# Side-chain replacements in a minibinder against a plant Kelch repeat protein

The target is a Kelch repeat-containing protein from flowering plants (Mesangiospermae), possibly a single domain of it. The binding site spreads across several β-strands and their loops, mixing aromatic and aliphatic surfaces with many lysines and arginines.

Target sequence: MFRKCIYLFVQVQYGDVYMLDEGNKWKQLPPMPLPNSHIEFAWVLVNNSIIVVGGTTMKHPITKKMILVGDVFRFNLDSLRWSVIGRMPFRIKTTLAAFWNGWLYFTSGQRDRGPHDPSPRKVVGSIYRTKLSLT

The starting design is an 84-residue minibinder: MEKNYYYDVQGEKRELRPGWVYRPLKPPPQPEKITPEEVAKKLSDEDRKEFNELIDYMRKEGRPTIDYLLKNGNEYGEKLELDN

Computed backbone of the complex, before any changes:
């Protein structure tokens, strides 16, 4: 339930972040480092931090092609600060993230083809993982 | 010293919005591939149930699966290729 609040508040243009508190009231949080969308299932809650994998930061105004990012973002719910904590091997949107036994897993979604082309070109068919430490 | 910018995975400079800080932690290792069979061995029955429920929810809400995207292409009508 708490996990789903984040995708309701991310707008591509602004990256605004809202969280539904325990009293069912929306609370505005600091915005993401970049405008970011297509991350509905691309996040996990770990040690009182929200970890977000990738997303779409903008849409080209003429070609209308999406511009993806390949960063791993952290929102620390104690300090109320966003940070960038890591890098993916590619840019990706709409991935599926999970955290099990100290490892961040992600699979599925649309990735770029490589460094020179930031738009979604391939479907991720592999599962990836990385050991996540937030201490 | 906290920075008000960072470089993304492609080397592009990204400036932070007001009220943001770039505070690099020890980055996690670069992600590695893992087979579905290996993942299945590492998940508890409860974790596996949670994963399956999420997948079912995504399908009910019309979220594209890998097969759907490969068949139908992206939002621009372009064919996508599988990345394994």

All structures and outcomes are computed rather than measured, with each replacement's effect inferred from a predicted complex. Each trial modifies the best design so far, called the working design, and is compared with it.

(1) By the model's reckoning, replacing binder Phe51 with Val gives a weaker binder. In the second helix, the phenylalanine rests against target Leu96 and Trp100. Valine is probably too short to cover that hydrophobic surface, although the variant cannot be placed reliably. Phe51 stays.

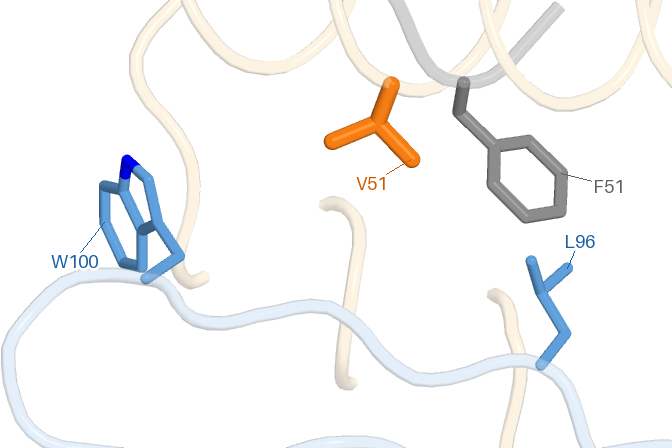
Phe51 to Val, with the old side chain gray, the new one orange, and target Leu96 and Trp100 blue. These views use one predicted model apiece and draw its polar contacts as dashes; a bond that most other predictions lack is treated as absent in the text.

(2) Were the binder to take on Leu70 to Glu, the predicted result would be a large improvement in binding. The leucine, in the second helix, lies against target Val123, which glutamate only grazes. Elsewhere, binder Glu50 gains a hydrogen bond to target Trp100, while the first helix loses contact with target Tyr105 and Ile127. The local contacts do not explain so large a gain. Glu70 enters the working design.

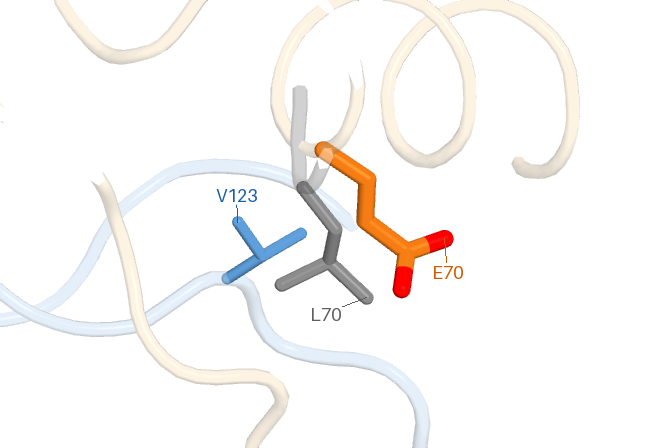
Leu70 to Glu beside target Val123.

(3) The variant with Gln10 to Met, Leu25 to Ile, Leu82 to Met and Asp83 to Asn looks like a far worse binder in prediction. Binder positions 25 and 82 keep their partners, but Met10 cannot retain the hydrogen bond to target Arg91. In the third strand, Asn83 trades a salt bridge with target Arg111 for a hydrogen bond and loses backbone pairing with target Gly125 and Ser126. Any of these polar losses could contribute. The set is discarded.

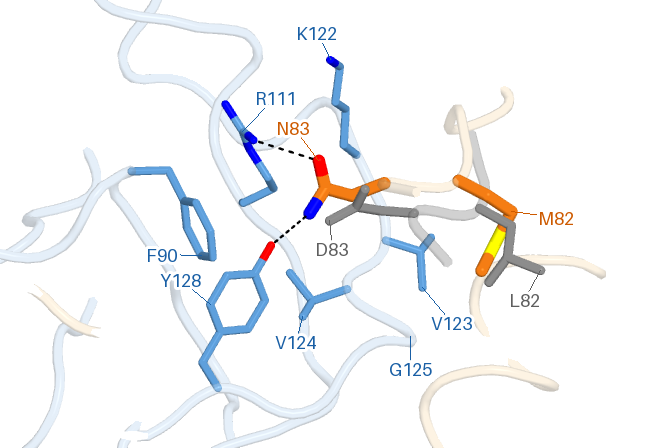
Asp83 to Asn and Leu82 to Met near target Arg111, Lys122, Val123 and Tyr128.

(4) By the model's reckoning, combining Arg23 to Ala, Leu54 to Ala, Ile66 to Phe and Leu69 to Phe makes a much weaker binder. Beforehand, binder Leu54 touches target Trp100 and Tyr105, while binder Ile66 and Leu69 meet target Val123. Shrinking one part of this helical face and enlarging another may spoil its fit, outweighing any relief of repulsion between binder Arg23 and target Arg81. The variant has no dependable placement to confirm this and is dropped.

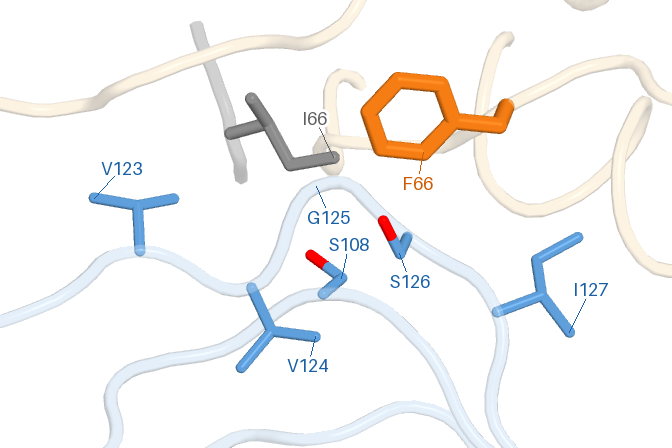
Ile66 to Phe, laid onto the earlier design's pose, near target Ser108, Val123 and Ile127.

(5) Were the binder to take on Glu75 to Arg, a loss of binding would be expected. This loop glutamate forms a salt bridge with target Lys93. Arginine instead touches target Met66 and brings its positive charge near target Lys59, suggesting that this basic patch prefers an acid. Glu75 is retained.

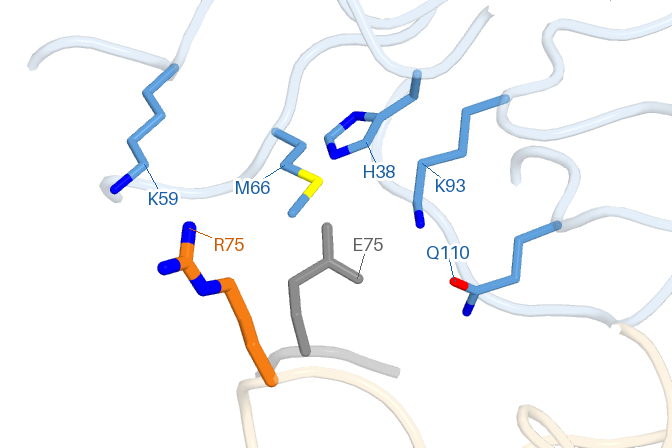
Glu75 to Arg among target Lys59, Met66 and Lys93.

(6) The Pro31 to Trp variant looks like a far worse binder to the model. The binder's loop proline sits against target Met88, Pro89, Phe106, Tyr128 and Thr130. Tryptophan keeps these partners, adds target Leu104 and Arg129, and hydrogen-bonds to the backbone of target Arg87. However, the binder shifts, breaking hydrogen bonds from its Pro29 backbone to target Thr130 and from its Glu50 to target Trp100. The larger ring seems to fit here at a cost elsewhere, and the working design is unchanged.

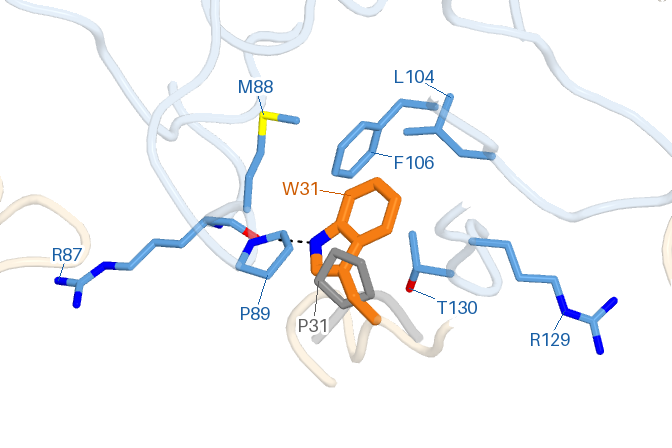
Pro31 to Trp near target Arg87, Met88, Pro89 and Phe106.

(7) By the model's reckoning, Tyr6 to Phe, Leu43 to Ile, Gly62 to Asn and Tyr76 to Pro together weaken binding greatly. Without its hydroxyl, binder Phe6 loses the hydrogen bond to target Asp71. Ile43 scarcely reaches target Trp100, and Pro76 gives up target Lys65 and Met66, while neighbouring salt bridges disappear. New hydrogen bonds from Asn62 to target Thr107 and Ser108 apparently cannot compensate. None of these replacements is kept.

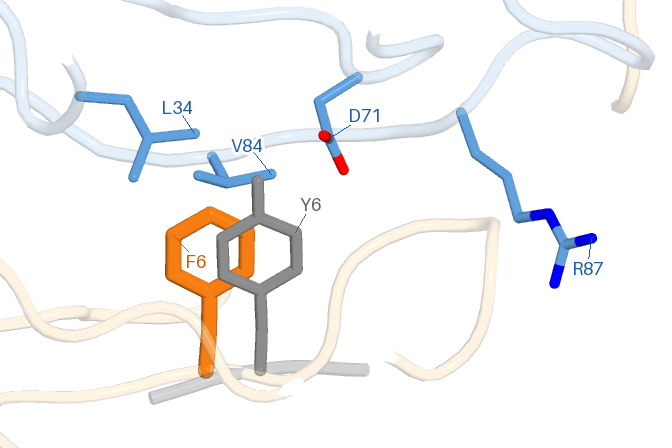
Tyr6 to Phe near target Leu34, Asp71 and Val84.

(8) Were the binder to take on Val9 to Asp, Trp20 to Phe, Pro29 to Leu and Leu54 to Phe, predicted binding would stay about the same. Binder Asp9 exchanges packing for a salt bridge with target Arg87, Phe20 still meets target Trp82, and Phe54 extends to target Ala98 and Phe99. Leu29 loses the backbone hydrogen bond to target Thr130. Gains and losses may cancel, and the working design stands.

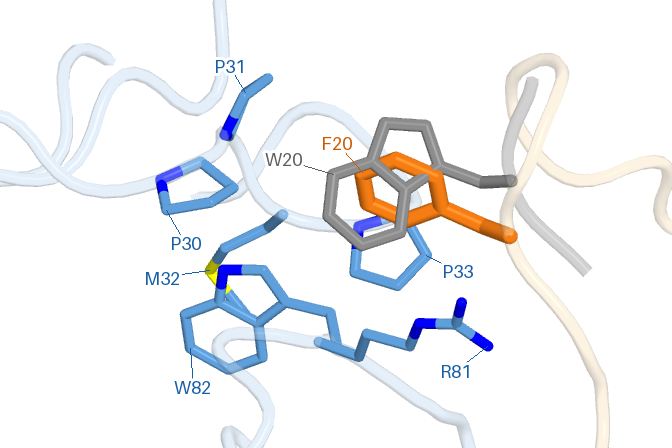
Trp20 to Phe near target Pro31, Met32, Pro33 and Trp82.

(9) The variant with Ile34 to Glu, Leu69 to Tyr, Asn74 to Thr and Leu82 to Val is modelled as a far worse binder. Binder Ile34 ordinarily nestles against target Tyr105, Ile127 and Arg129, largely nonpolar packing that a carboxylate might disrupt. The contacts of binder Leu69 and Leu82 with target Val123, and of binder Asn74 with target Pro120, are also at stake. With the variant's placement uncertain, the cause is unresolved. The set is dropped.

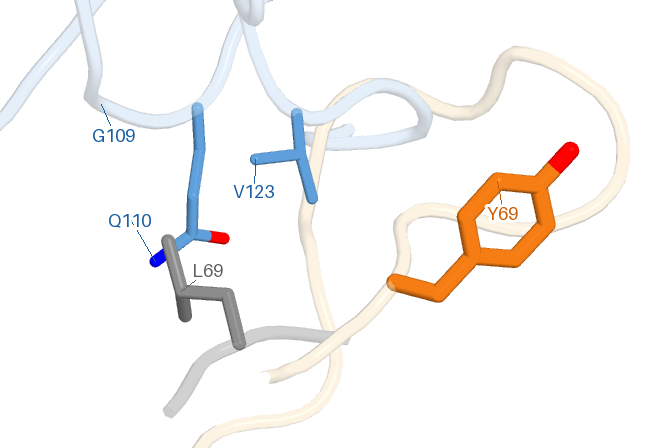
Leu69 to Tyr, laid onto the earlier design's pose, near target Gly109, Gln110 and Val123.

(10) By the model's reckoning, Gln10 to Tyr, Pro31 to Trp, Val39 to Glu and Gly62 to Ala together give a stronger binder. Binder Tyr10 spreads along a target loop and hydrogen-bonds to its Asp112, while Glu39, in the first helix, adds a salt bridge to target Arg129. Ala62 loses a backbone hydrogen bond to target Ser108. Trp31 makes the same contacts as in trial 6, where it fares badly alone, so its value appears to depend on its companions. All four are carried forward.

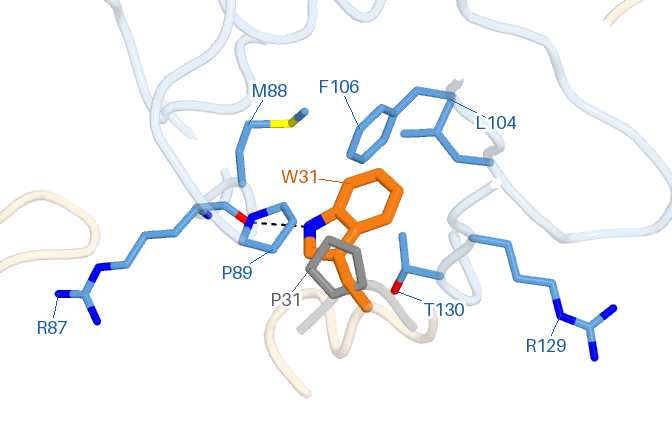
Pro31 to Trp among target Arg87, Pro89, Leu104, Phe106 and Arg129.

(11) Were the binder to take on Trp31 to Asp, the computed result would be a loss of binding. Of the broad target surface that tryptophan covers, aspartate touches only Pro89, and the hydrogen bond to target Arg87 goes. A small, charged group probably suits this mostly hydrophobic site poorly. Trp31 stays.

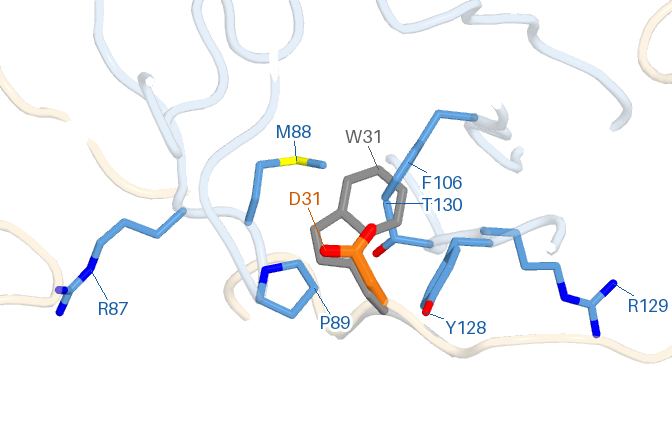
Trp31 to Asp near target Met88, Pro89, Phe106 and Tyr128.

(12) The Lys33 to Arg variant looks like neither a better nor a worse binder in prediction. Both long, basic side chains lie against target Ser126 and Tyr128, consistent with a conservative exchange in this loop. The working design keeps Lys33.

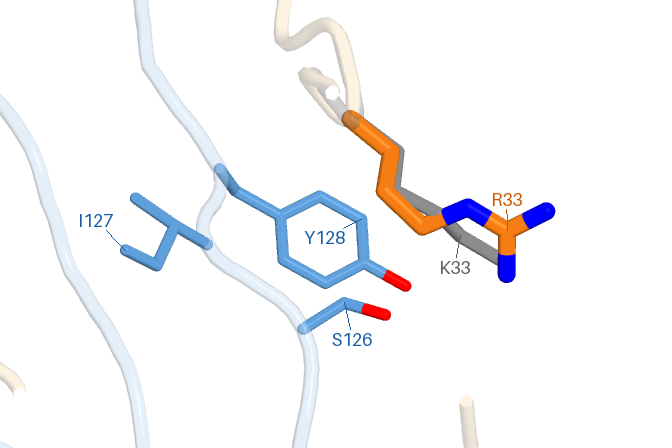
Lys33 to Arg beside target Ser126, Ile127 and Tyr128.

(13) By the model's reckoning, the Trp20 to Phe variant is about as good a binder as the working design. Either ring in this loop contacts target Met32, Pro33 and Trp82, so the smaller aromatic seems sufficient. The replacement is not adopted.

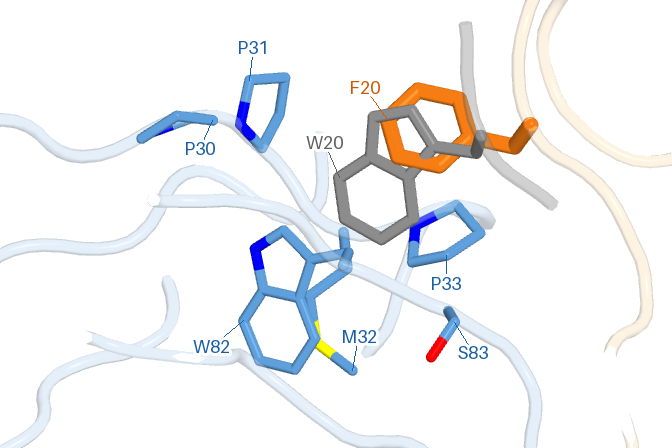
Trp20 to Phe beside target Met32, Pro33 and Trp82.

(14) Were the binder to take on Glu32 to Asp, essentially no change in binding would be expected. The shorter loop residue loses contact with target Trp103 and the salt bridge to target Arg129, but keeps its backbone pairing with that arginine. The main chain may therefore matter more here. Glu32 remains.

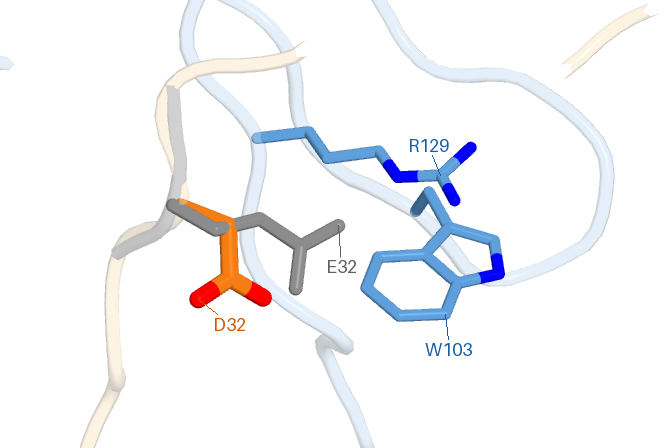
Glu32 to Asp near target Trp103 and Arg129.

(15) The variant with Tyr22 to Gln, Ala62 to Leu, Glu75 to Asp and Leu82 to Trp looks like a worse binder to the model. Binder Leu62 gains packing around target Phe41 and Leu96, Trp82 settles against target Val123 and Gly125, and Asp75 preserves the bridge to target Lys93. Yet Gln22 largely withdraws from target Val84, and binder Ile66 and Leu69 lose target Ser108 and Val123, respectively. Added bulk may displace existing contacts. The set is discarded.

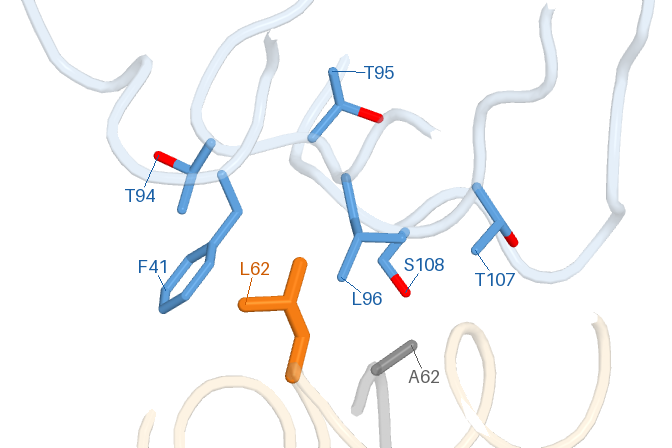
Ala62 to Leu among target Phe41, Thr95, Leu96 and Ser108.

(16) By the model's reckoning, combining Arg14 to Ala, Glu32 to Phe, Ile66 to Thr and Leu80 to Glu gives a weaker binder. Binder Ala14 removes a positive charge near target Arg91, but Phe32 forfeits the salt bridge to target Arg129. Thr66 and Glu80 each gain a hydrogen bond while leaving target Val123. Lost hydrophobic cover is a plausible cause, though no replacement is isolated. None is kept.

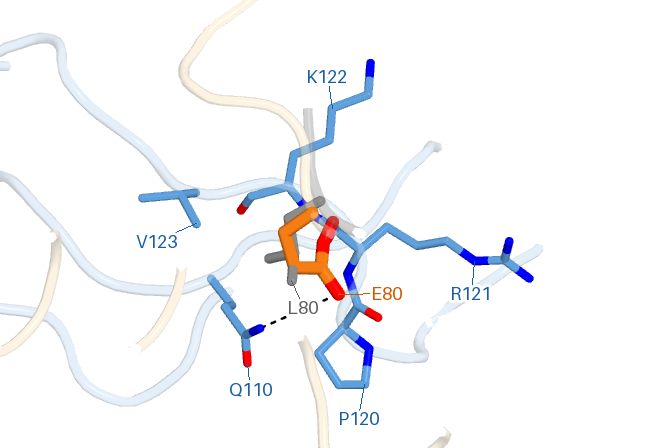
Leu80 to Glu near target Gln110, Arg121, Lys122 and Val123.

(17) Were the binder to take on Tyr10 to Gln, Arg17 to Lys, Trp31 to Pro and Ala62 to Gly, predicted binding would fall. Binder Gln10 retains only target Arg91, and position 31 covers less surface and loses its hydrogen bond to target Arg87. Gly62 regains its bond to target Ser108, while Lys17 switches from the backbone of target Pro33 to that of Tyr14. This suggests that binder Glu39 alone does not account for trial 10, although Lys17 confounds the comparison. The working design is unchanged.

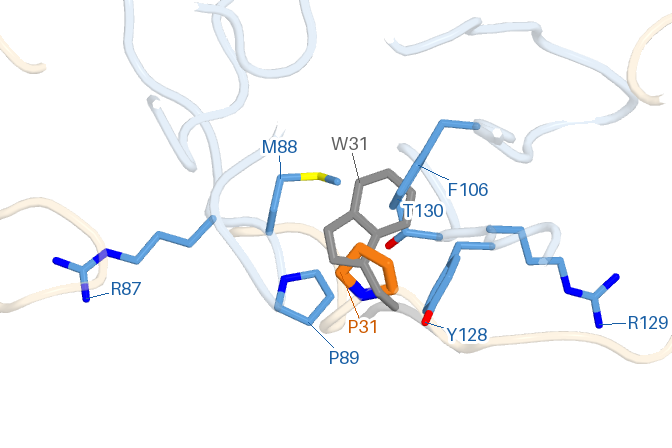
Trp31 to Pro near target Arg87, Met88, Pro89 and Phe106.

The best design overall comes from trial 10 and is predicted to bind far better than the start. It carries Gln10 to Tyr, Pro31 to Trp, Val39 to Glu, Gly62 to Ala and Leu70 to Glu.

Final sequence: MEKNYYYDVYGEKRELRPGWVYRPLKPPPQWEKITPEEEAKKLSDEDRKEFNELIDYMRKEARPTIDYLEKNGNEYGEKLELDN

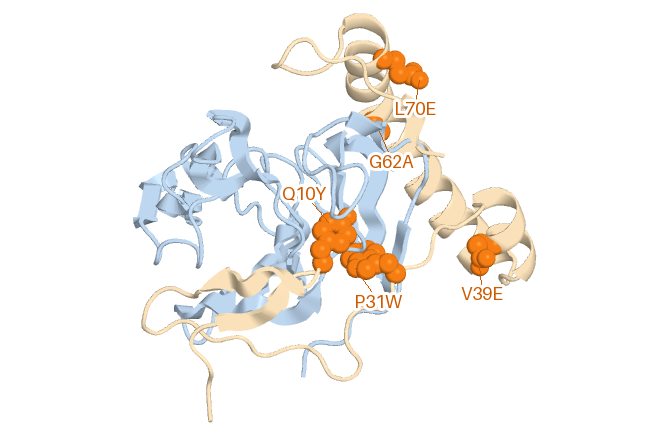
The final complex, with the target pale blue, the binder pale orange and side chains that differ from the start as orange spheres.

The predictions favor a binder that pairs its backbone with the target's at Val84, Val123, Ile127 and Arg129 and covers nearby nonpolar surfaces. Binder position 51 appears to need a large hydrophobic group against target Trp100. Combined replacements suggest, less firmly, aliphatic residues at binder positions 34, 66, 69 and 80 and tyrosines at 6, 10 and 76. Acids are favored at binder positions 70 and 75, and possibly at 39 and 83, opposite target arginines. Binder positions 20, 32 and 33 tolerate conservative exchanges. Tryptophan at binder position 31 is favored only alongside its accompanying replacements. The changes to avoid are a positive charge at 75, a small acid at 31, a shortened side chain at 51, and added bulk that gains local contacts while unseating the rest of the interface.